An antibody at this site faces a mixed chemical problem: charged and greasy side chains sit close together along the target's strands, and each kind needs a different partner. The target is a threonyl and alanyl tRNA synthetase/DHHA1 domain protein from Acidobacteriota, possibly just one domain of it. Every structure and binding outcome here is computed rather than measured.

Target sequence: MTFNSVVTDIRLESRTGLVGTWLMSLDHTEFLPGSTGILEAVTRSGTRLEIPVTSVITDDDGVTWHVVEKPLAAGTDVTGRTG

Starting antibody Fv: VH: EVQLVESGGGLVQPGGSLRLSCAASGFTLSSYIMNWVRQAPGKGLEWVGEISGFFRSPTTHYAESVKGRFTISRDDSKNSLYLQMNSLKTEDTAVYYCARLNYFKPSLFDGNHPVEPWGQGTTVTVSS VL: DIVMTQTPLSLSVTPGQPASISCKSSQSLELTEDFKFLNWVLQKPGQSPQRLIYEASNRDSGVPDRFSGSGSGTDFTLKISRVEAEDVGVYYCMQFMSPWTFGQGTKLEIK

Structure prediction before any mutation:
């Protein structure tokens, strides 16, 4: 399944050395808690990025967070592919 | 309004211990990586350590100069961050700041963006 | 650790003249082309540090447009087009991609 969305917030959850575990929220998501998939984006220079979503977590306020190792800045347009 | 207030500084002898506190208001402290930074008299800024873990048990990392002597913890019920300093040395003399970091794409914030707070600092003097 | 190297460590500038500060990191501060893990922090005399520039090039609220940040990868620059008396202080670059590290600081003074 694919869908279009926008990154609304990012937070750094933890690090192991130089590798971060980042949380990204979207203004709309078809990812279900516990699922995985891909977020695709096009950078300002036109490069296409594929960002693996390794987990999906919902917090106590109902916000869905997408766990990634390489964050996209808030405001980035993305295409999600649930896996 | 987002604020951080450090406290607990003072004069202590080498080998002594001291516990610094950082009270956060206007945000949930456990949702962010929190940092301690210090500044020795007449010197630059030096990172001391961090504590993180939004959905996980907290993890900490420390600068080599303090590893094994300093411990960072937080109390989520008090929205507070702590720095326990043991086996203090004269080179630990500094102003200690706590700090939060936000990550934002500028295009989302039309002339207003989140404050990245630094506290006013608390002074630790280690002297015989 | 990511090492941050600032040059120069000291600047003495006539008011109205430009200033430029270089910051180099031991590895790229970009995980993607559009997000740069580099901030500039200013500490005015007797004050706590304050963020001046975030994500390499974006001025914080209230920062005059005579301040500009630029750079990518490992090389970053802060420029002040016309230095004013209130610009005195110590400027630090810092990275936040890994546990924070700071440049040595650049002390800006008016001569």
């Amino acid at each position: 399944m694919t869908f279009n969305s926008v990154v609304t917030d990012i937070r750094l959850e933890s690090r192991t050395g130089l590798v971060g575990t980042w949380l990204m929220s979207l203004d709309h998501t078809e990812f279900l808690p516990g699922s995985t998939g891909i977020l695709e984006a096009v950078t300002r220079s036109g490069t296409r990025l594929e960002i693996p979503v390794t987990s999906v977590i919902t917090d106590d306020d109902g916000v869905t967070w997408h766990v990634v190792e390489k964050p996209l800045a808030a405001g980035t347009d993305v295409t999600g592919r649930t896996g | 309004e987002v604020q951080l207030v450090e406290s607990g500084g003072g004069l202590v002898q080498p080998g002594g211990s001291l516990r610094l506190s950082c009270a956060a208001s206007g945000f949930t402290l456990s949702s962010y990586i929190m940092n301690w930074v210090r500044q020795a008299p007449g010197k630059g800024l030096e990172w001391v350590g961090e504590i993180s873990g939004f959905f996980r048990s907290p993890t900490t990392h420390y600068a080599e100069s303090v590893k094994g002597r300093f411990t960072i913890s937080r109390d989520d019920s008090k929205n507070s961050l702590y720095l326990q300093m043991n086996s203090l040395k004269t080179e630990d003399t500094a102003v200690y700041y706590c700090a939060r970091l936000n990550y934002f794409k500028p295009s989302l914030f039309d002339g207003n963006h989140p404050v990245e707070p630094w506290g006013q600092g608390t002074t630790v003097t280690v002297s015989s | 650790d990511i090492v941050m190297t600032q040059t120069p460590l000291s600047l003495s500038v006539t008011p109205g003249q430009p200033a430029s500060i270089s910051c180099k990191s031991s590895q790229s501060l970009e995980l993607t082309e559009d997000f740069k893990f580099l901030n500039w922090v200013l500490q005015k005399p007797g004050q706590s540090p304050q963020r001046l520039i975030y994500e390499a090039s974006n001025r914080d609220s209230g920062v005059p447009d005579r301040f500009s940040g630029s750079g990518s990868g490992t090389d970053f620059t802060l420029k002040i087009s016309r230095v004013e008396a209130e610009d005195v202080g110590v400027y630090y670059c810092m990275q936040f991609m890994s546990p924070w590290t700071f440049g040595q600081g650049t002390k800006l003074e008016i001569k």

Binder residues carry H: for the heavy chain or L: for the light chain, while target residues have no prefix. Numbering runs sequentially along each chain.

At the start, CDR-H2 hydrogen-bonds to E13 through its backbone and rests H:F54 and H:F55 against L23. H:E50 forms a salt bridge with R15, while H:Y103, L:F35 and L:F37 cover the surface around I10 and W22.

## Mutant 1: three loops

Which direction does binding move with H:S31R + H:Y103R + L:F37L? Nowhere; the prediction stays about flat, and the starting design is kept. H:R31 trades a hydrogen bond to R11 for salt bridges with D59 and D61, and H:R103 leaves I10 and W22 to pair with D9. L:L37 only grazes W22, but L:L31 and L:F35 now reach it. The new contacts may offset the lost aromatic packing.

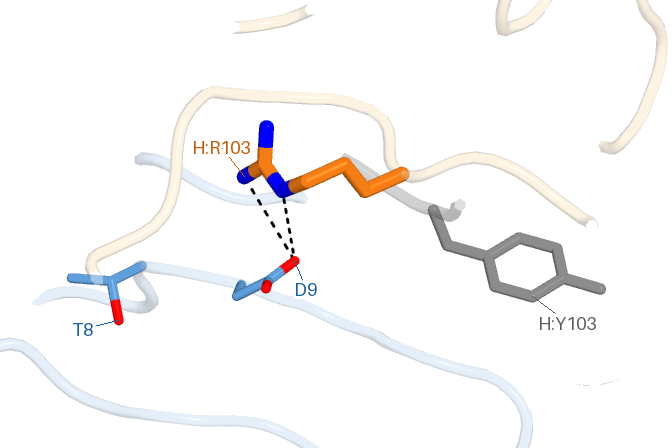
H:Y103R near T8 and D9, with the old binder overlaid on the new pose, the old side chain gray, the new one orange and target residues blue. Throughout, dashed lines are the polar contacts of just the one model drawn; only those that persist from model to model count as bonds in the text.

## Mutant 2: a CDR-H3 lysine

Does H:K105S help or hurt? Neither, by prediction, so it is set aside. The lysine only brushes A74 and the serine makes no lasting contact, so there is probably little to lose.

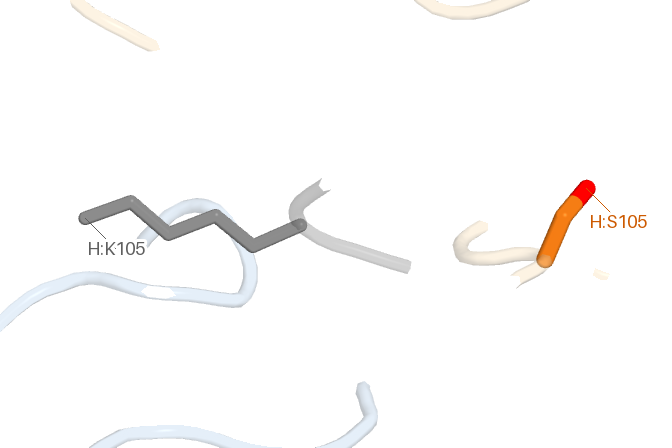
H:K105S in overlay, with no target residue near enough to draw.

## Mutant 3: CDR-H2 and CDR-H3

Suppose H:F54Y + H:Y103R + H:K105S is swapped in. Is that an upgrade? No, a predicted downgrade. Beforehand, H:F54 lies against E13, L23 and D59, and H:Y103 against I10 and W22. The mutant cannot be placed reliably, so its contacts are unknown, though disturbing both aromatic sites is a plausible cause.

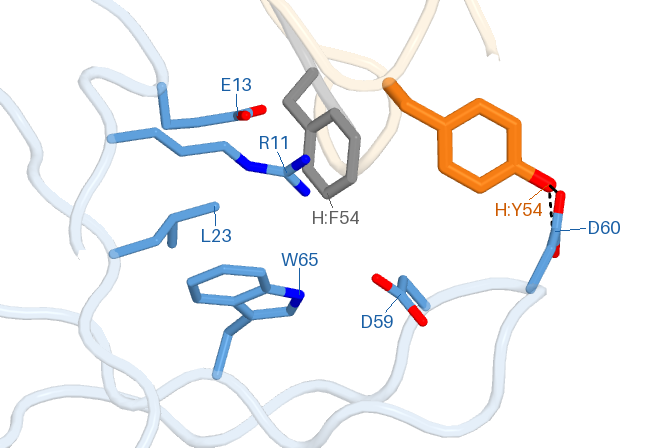
H:F54Y among E13, L23, D59 and W65.

## Mutant 4: a CDR-L3 methionine

Which binds more strongly, L:M97Y or the best design so far? Neither; they look equivalent in the model, and the start stays. The backbone hydrogen bond to R15 gives way to tyrosine packing against L18, and H:Y103 picks up R11, apparently an even trade.

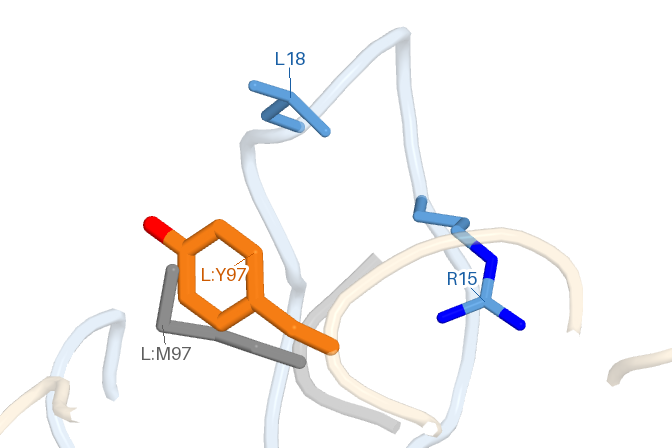
L:M97Y beside R15 and L18.

## Mutant 5: two light-chain loops

Would L:F37V + L:S98R be a gain or a loss? Neither one is predicted, so the pair is dropped. The small valine loses W22 and P71, which L:L31 takes over, perhaps in compensation. L:R98 hydrogen-bonds to the backbone of R15 but also brings like charges together.

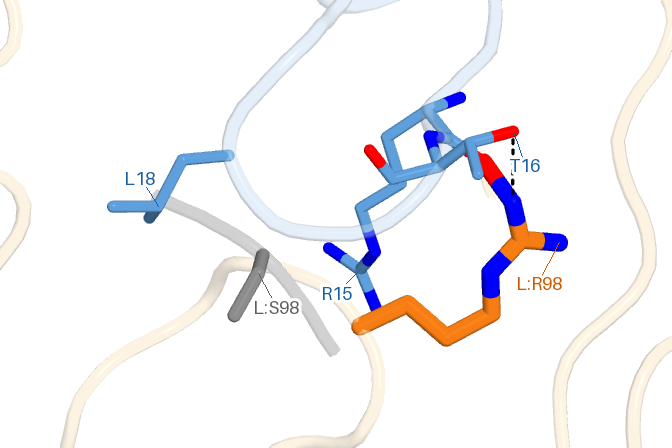
L:S98R near R15, T16 and L18.

## Mutant 6: both CDR3 loops

If H:K105S + L:F96Q goes in, is the complex more or less stable? More stable, by prediction, and this becomes the best design so far. L:Q96, like the phenylalanine, only skims R15, and H:S105 stays clear of the target. Nearby, L:T32 moves from L49 to K70, and L:M97 from R15 to L18. Since H:K105S alone is neutral, the glutamine probably matters, by itself or with the serine, though its own contacts do not show why.

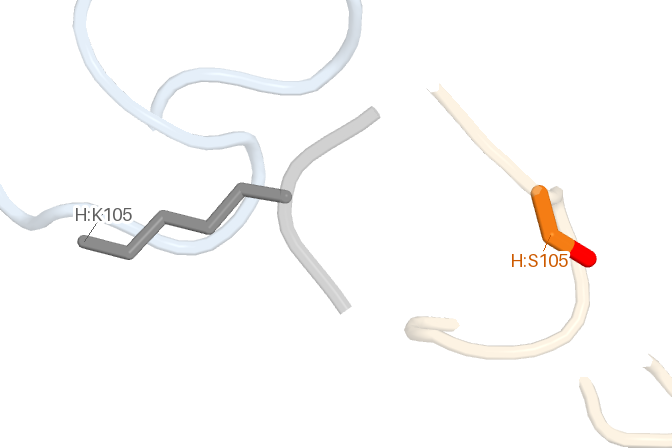
H:K105S with the old binder laid over the new pose and no target residue in range.

## Mutant 7: the CDR-L1 rings

Which way does binding move with L:F35E + L:F37Y? Steeply downward in the prediction. L:F35 normally covers I10 and A73, and L:F37 covers W22; the mutant has no dependable placement. A carboxylate would suit that nonpolar patch poorly, but the tyrosine's added hydroxyl may share the blame.

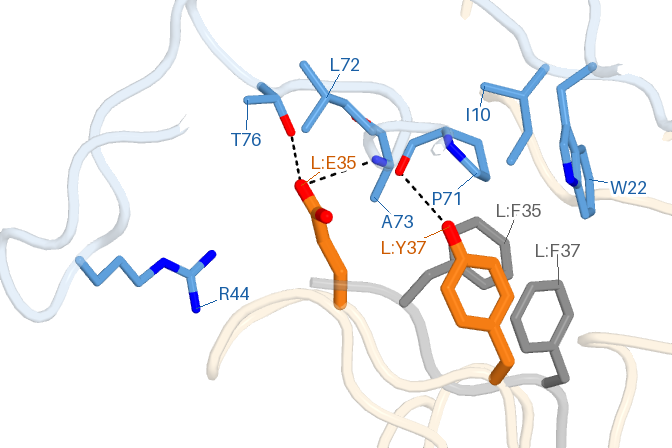
L:F35E + L:F37Y near I10, W22, P71 and A73.

## Mutant 8: a CDR-L1 threonine

Does L:T32N help or hurt? It hurts predicted binding. Asparagine keeps the contact with K70 and the hydrogen bond to the P71 backbone, but its packing shifts from P71 to L49, and L:M97 loses L18. Threonine's methyl group may fit better against the proline ring.

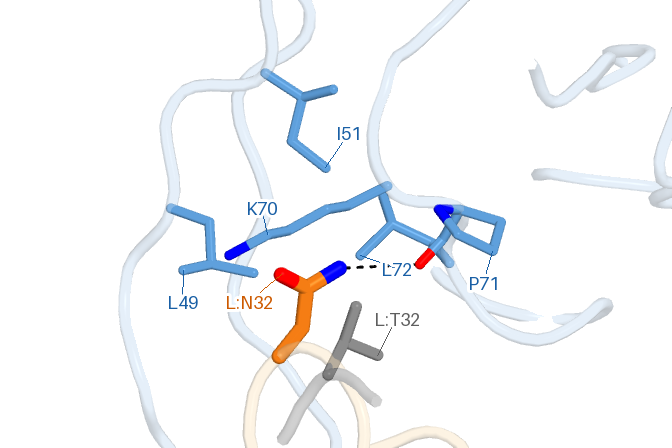
L:T32N beside L49, K70 and P71.

## Mutant 9: two rings and a histidine

Would swapping in H:F54Y + H:F55R + H:H113L be an upgrade? No, a large predicted downgrade, with no trustworthy pose. The two phenylalanines together cover L23, I57 and W65, whereas H:H113 has no persistent contact. Adding polarity and charge over that hydrophobic surface is a likely cost, although the edits are not separated.

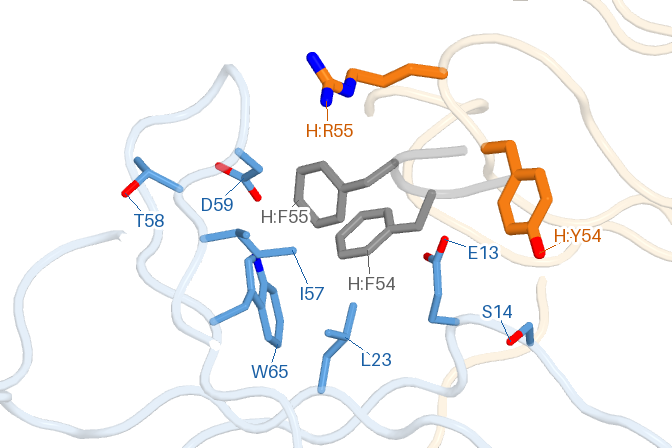
H:F54Y + H:F55R laid onto the earlier pose, near E13, L23, I57 and W65.

## Mutant 10: a CDR-H1 tyrosine

How does H:Y32T rank against the best design so far? The existing design is predicted to bind far more strongly. The tyrosine both lies against R11 and hydrogen-bonds to it, while threonine does neither, presumably because it is too short. H:F54 also loses its packing with E13 and L23.

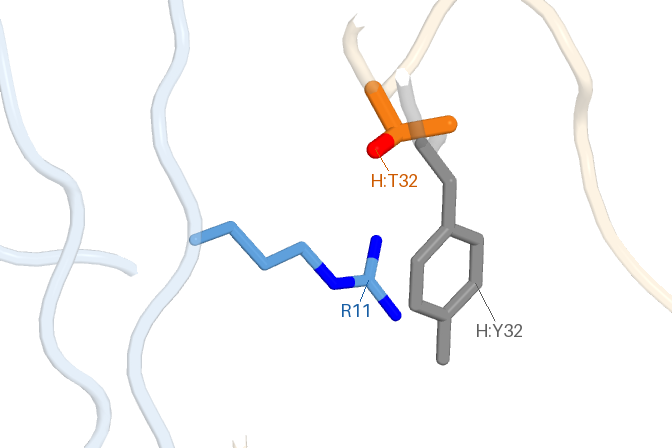
H:Y32T next to R11.

## Mutant 11: three hydrophobic positions

Is H:I33L + H:L101E + H:F104I a gain or a loss? A predicted gain, and all three edits are carried forward. H:L33 keeps the contact with L12, H:E101 leaves L12 for a salt bridge with R15, and H:I104 meets D9 instead of T8 and A74. The L:Q96 backbone also gains a hydrogen bond to R15. The new charge pair is an attractive explanation, but no mutant tests it alone.

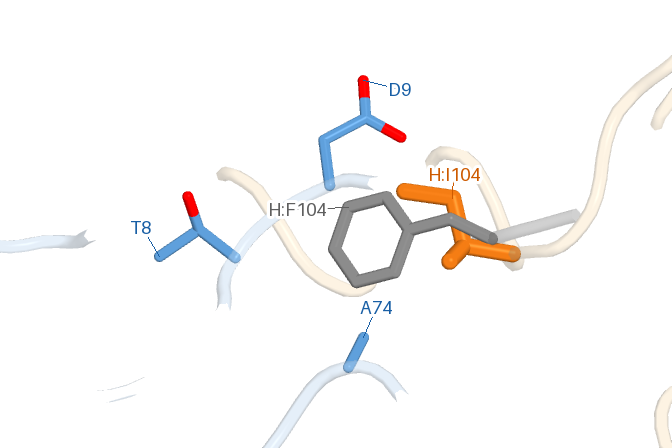
H:F104I near T8, D9 and A74.

## Mutant 12: two tryptophans

With H:L108W + L:F35W, is the complex more or less stable? Less stable, as modelled. Neither H:L108 nor its replacement holds the target, and L:W35 covers I10 and A73 just as phenylalanine does. L:E55 gains a salt bridge with R44, but hydrogen bonds from L:E33 to T43 and L:Q96 to R15 disappear. The extra bulk may displace neighbouring residues.

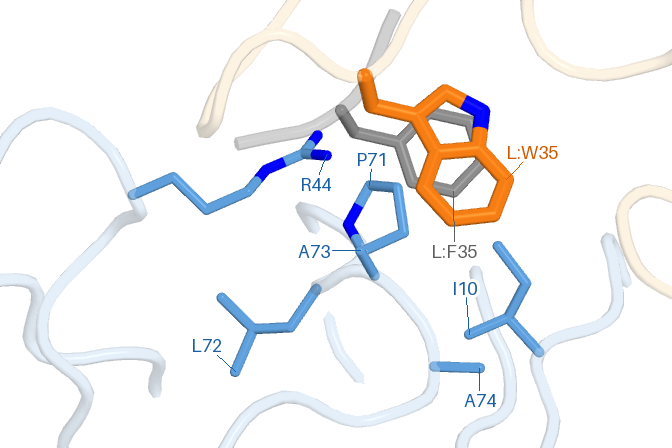
L:F35W among I10, R44, P71 and A73.

## Mutant 13: charges in the heavy chain

Where does H:S31D + H:F55R + H:Y103R take binding? Downward, by prediction. H:D31 makes as little contact with R11 as the serine does. H:R55 retains I57 but loses E13, L23 and W65, and H:R103 gives up I10, L12 and W22 for a salt bridge with D9. That bridge seems too little to repay the lost packing.

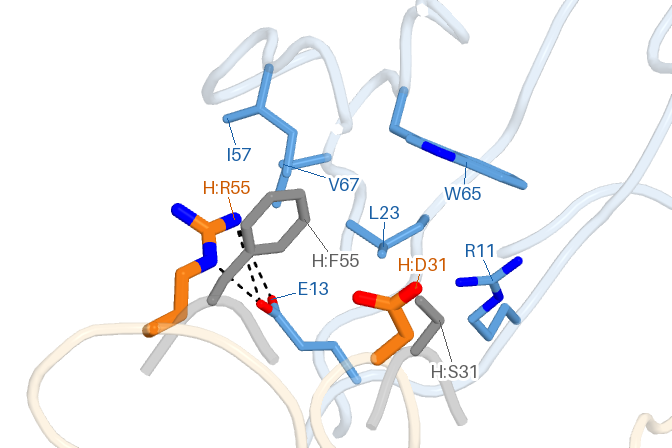
H:F55R + H:S31D near R11, E13, L23 and I57.

## Mutant 14: larger side chains

Does H:S31R + H:F55W + L:P99L help or hurt? Neither, in the model, and the edits are not kept. H:R31 adds salt bridges with D59 and D60. H:W55 keeps E13, L23 and I57 while exchanging W65 for V67, and L:L99 rests on R15 as the proline does. L:Q96 loses its hydrogen bond to R15, which may offset the additions.

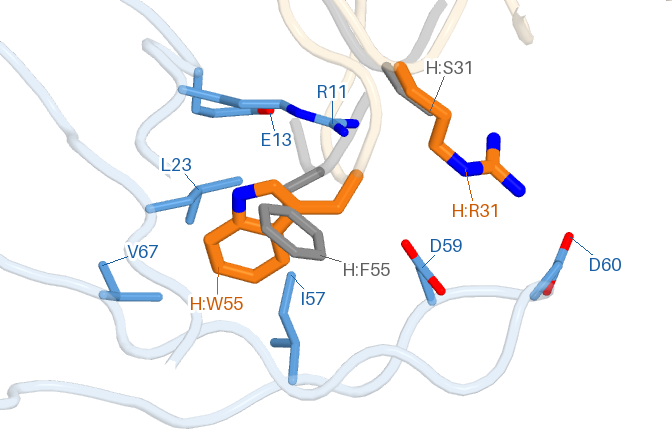
H:F55W + H:S31R near E13, L23, I57, D59 and D60.

## Mutant 15: a CDR-H3 proline

Suppose H:P106K goes in. Is that an upgrade? No, a severe predicted downgrade. The proline has no lasting target contact, whereas the lysine forms a backbone hydrogen bond with T8 and reaches A74 and G75. However, H:F55 loses L23 and its backbone bond to E13, and H:I104 loses D9. Proline restricts the backbone, so it may hold a loop shape on which other contacts depend.

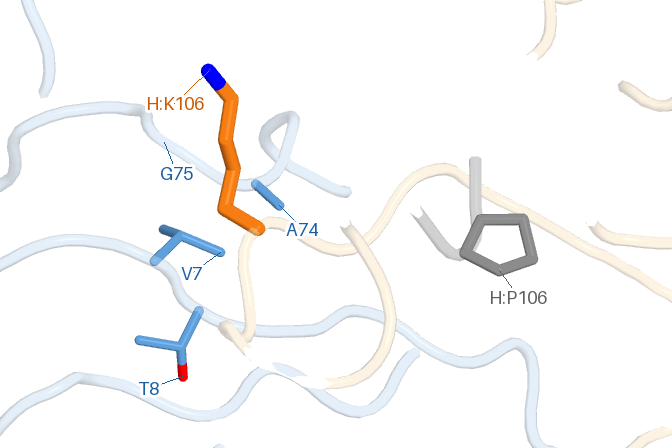
H:P106K in overlay, near T8, A74 and G75.

## Mutant 16: a CDR-H1 serine

Which binds more strongly, H:S30R or the best design so far? The mutant appears stronger in the prediction and takes over. Neither serine nor arginine contacts the target steadily, but H:F54 gains L23 and W65, while H:Y103 loses L12. The effect may be indirect; the contacts do not settle its cause.

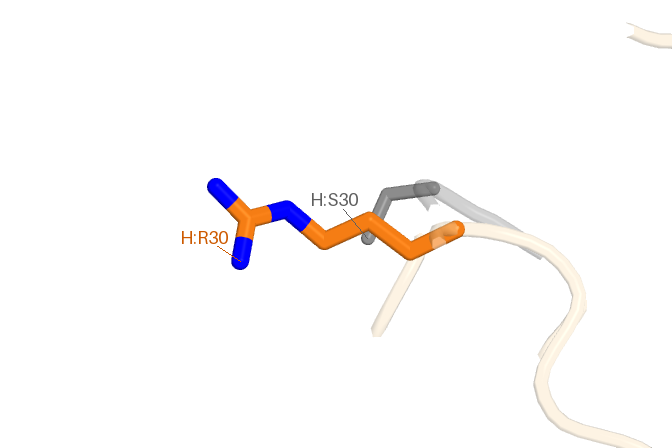
H:S30R, with no target residue close enough to show.

## Mutant 17: the proline in a new background

Would H:P106K be a gain or a loss with H:R30 present? Again a large predicted loss. Replacing the noncontacting proline, lysine now merely grazes T8 and D9, and H:F54 loses L23, D59 and its backbone bond to E13. In both backgrounds CDR-H2 sheds contacts, consistent with a structural role for the proline.

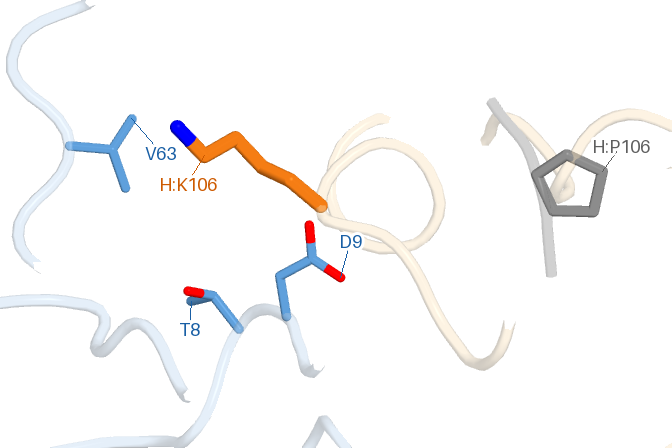
H:P106K in overlay, near T8, D9 and V63.

## Mutant 18: edits across both chains

If H:F55Y + H:S107L + L:T32N goes in, is the complex more or less stable? It is predicted to be less stable. H:Y55 gains a hydrogen bond to target S55 but leaves L23, D59 and W65. H:L107, like the serine, stays off the target, and L:N32 trades K70 for L49 and a hydrogen bond to the P71 backbone. L:T32N is unfavourable alone in an earlier design, so the tyrosine need not be responsible.

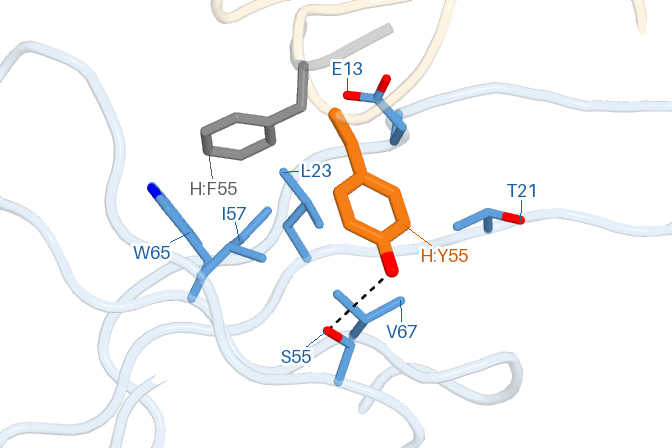
H:F55Y near target E13, L23, S55, I57 and V67.

## The resulting design

The overall best is mutant 16, carrying H:S30R + H:I33L + H:L101E + H:F104I + H:K105S + L:F96Q. It is predicted to bind far better than the start, with a confidently modelled interface.

Final sequence: VH: EVQLVESGGGLVQPGGSLRLSCAASGFTLRSYLMNWVRQAPGKGLEWVGEISGFFRSPTTHYAESVKGRFTISRDDSKNSLYLQMNSLKTEDTAVYYCARENYISPSLFDGNHPVEPWGQGTTVTVSS VL: DIVMTQTPLSLSVTPGQPASISCKSSQSLELTEDFKFLNWVLQKPGQSPQRLIYEASNRDSGVPDRFSGSGSGTDFTLKISRVEAEDVGVYYCMQQMSPWTFGQGTKLEIK

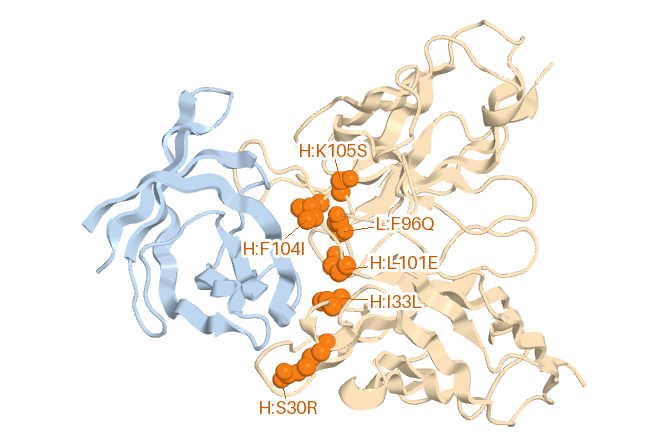
The whole final complex, with the target pale blue, the binder pale orange and side chains that differ from the start as orange spheres.

What does this target want from a binder? The predictions favor aromatic cover for its hydrophobic patches: H:F54 and H:F55 over L23, I57 and W65, with H:Y103 and L:F35 around I10, W22 and A73. L:F37 seems more replaceable when L:L31 fills in.

Along the strand from R11 to R15, they favor tyrosine at H:32 for R11, an aliphatic side chain at H:33 for L12, CDR-H2 backbone hydrogen bonds for E13, and glutamates at H:50 and H:101 for R15, though H:E101 is tested only within a group. They also favor threonine at L:32, along with H:R30, H:P106 and probably L:Q96, whose side chains seem to act indirectly.

The predictions argue against replacing H:Y32 with threonine or H:P106 with lysine, and against combinations that put charge at H:55 or L:35. They give no automatic reward for extra bulk or salt bridges, which are best judged by what the rest of the interface keeps.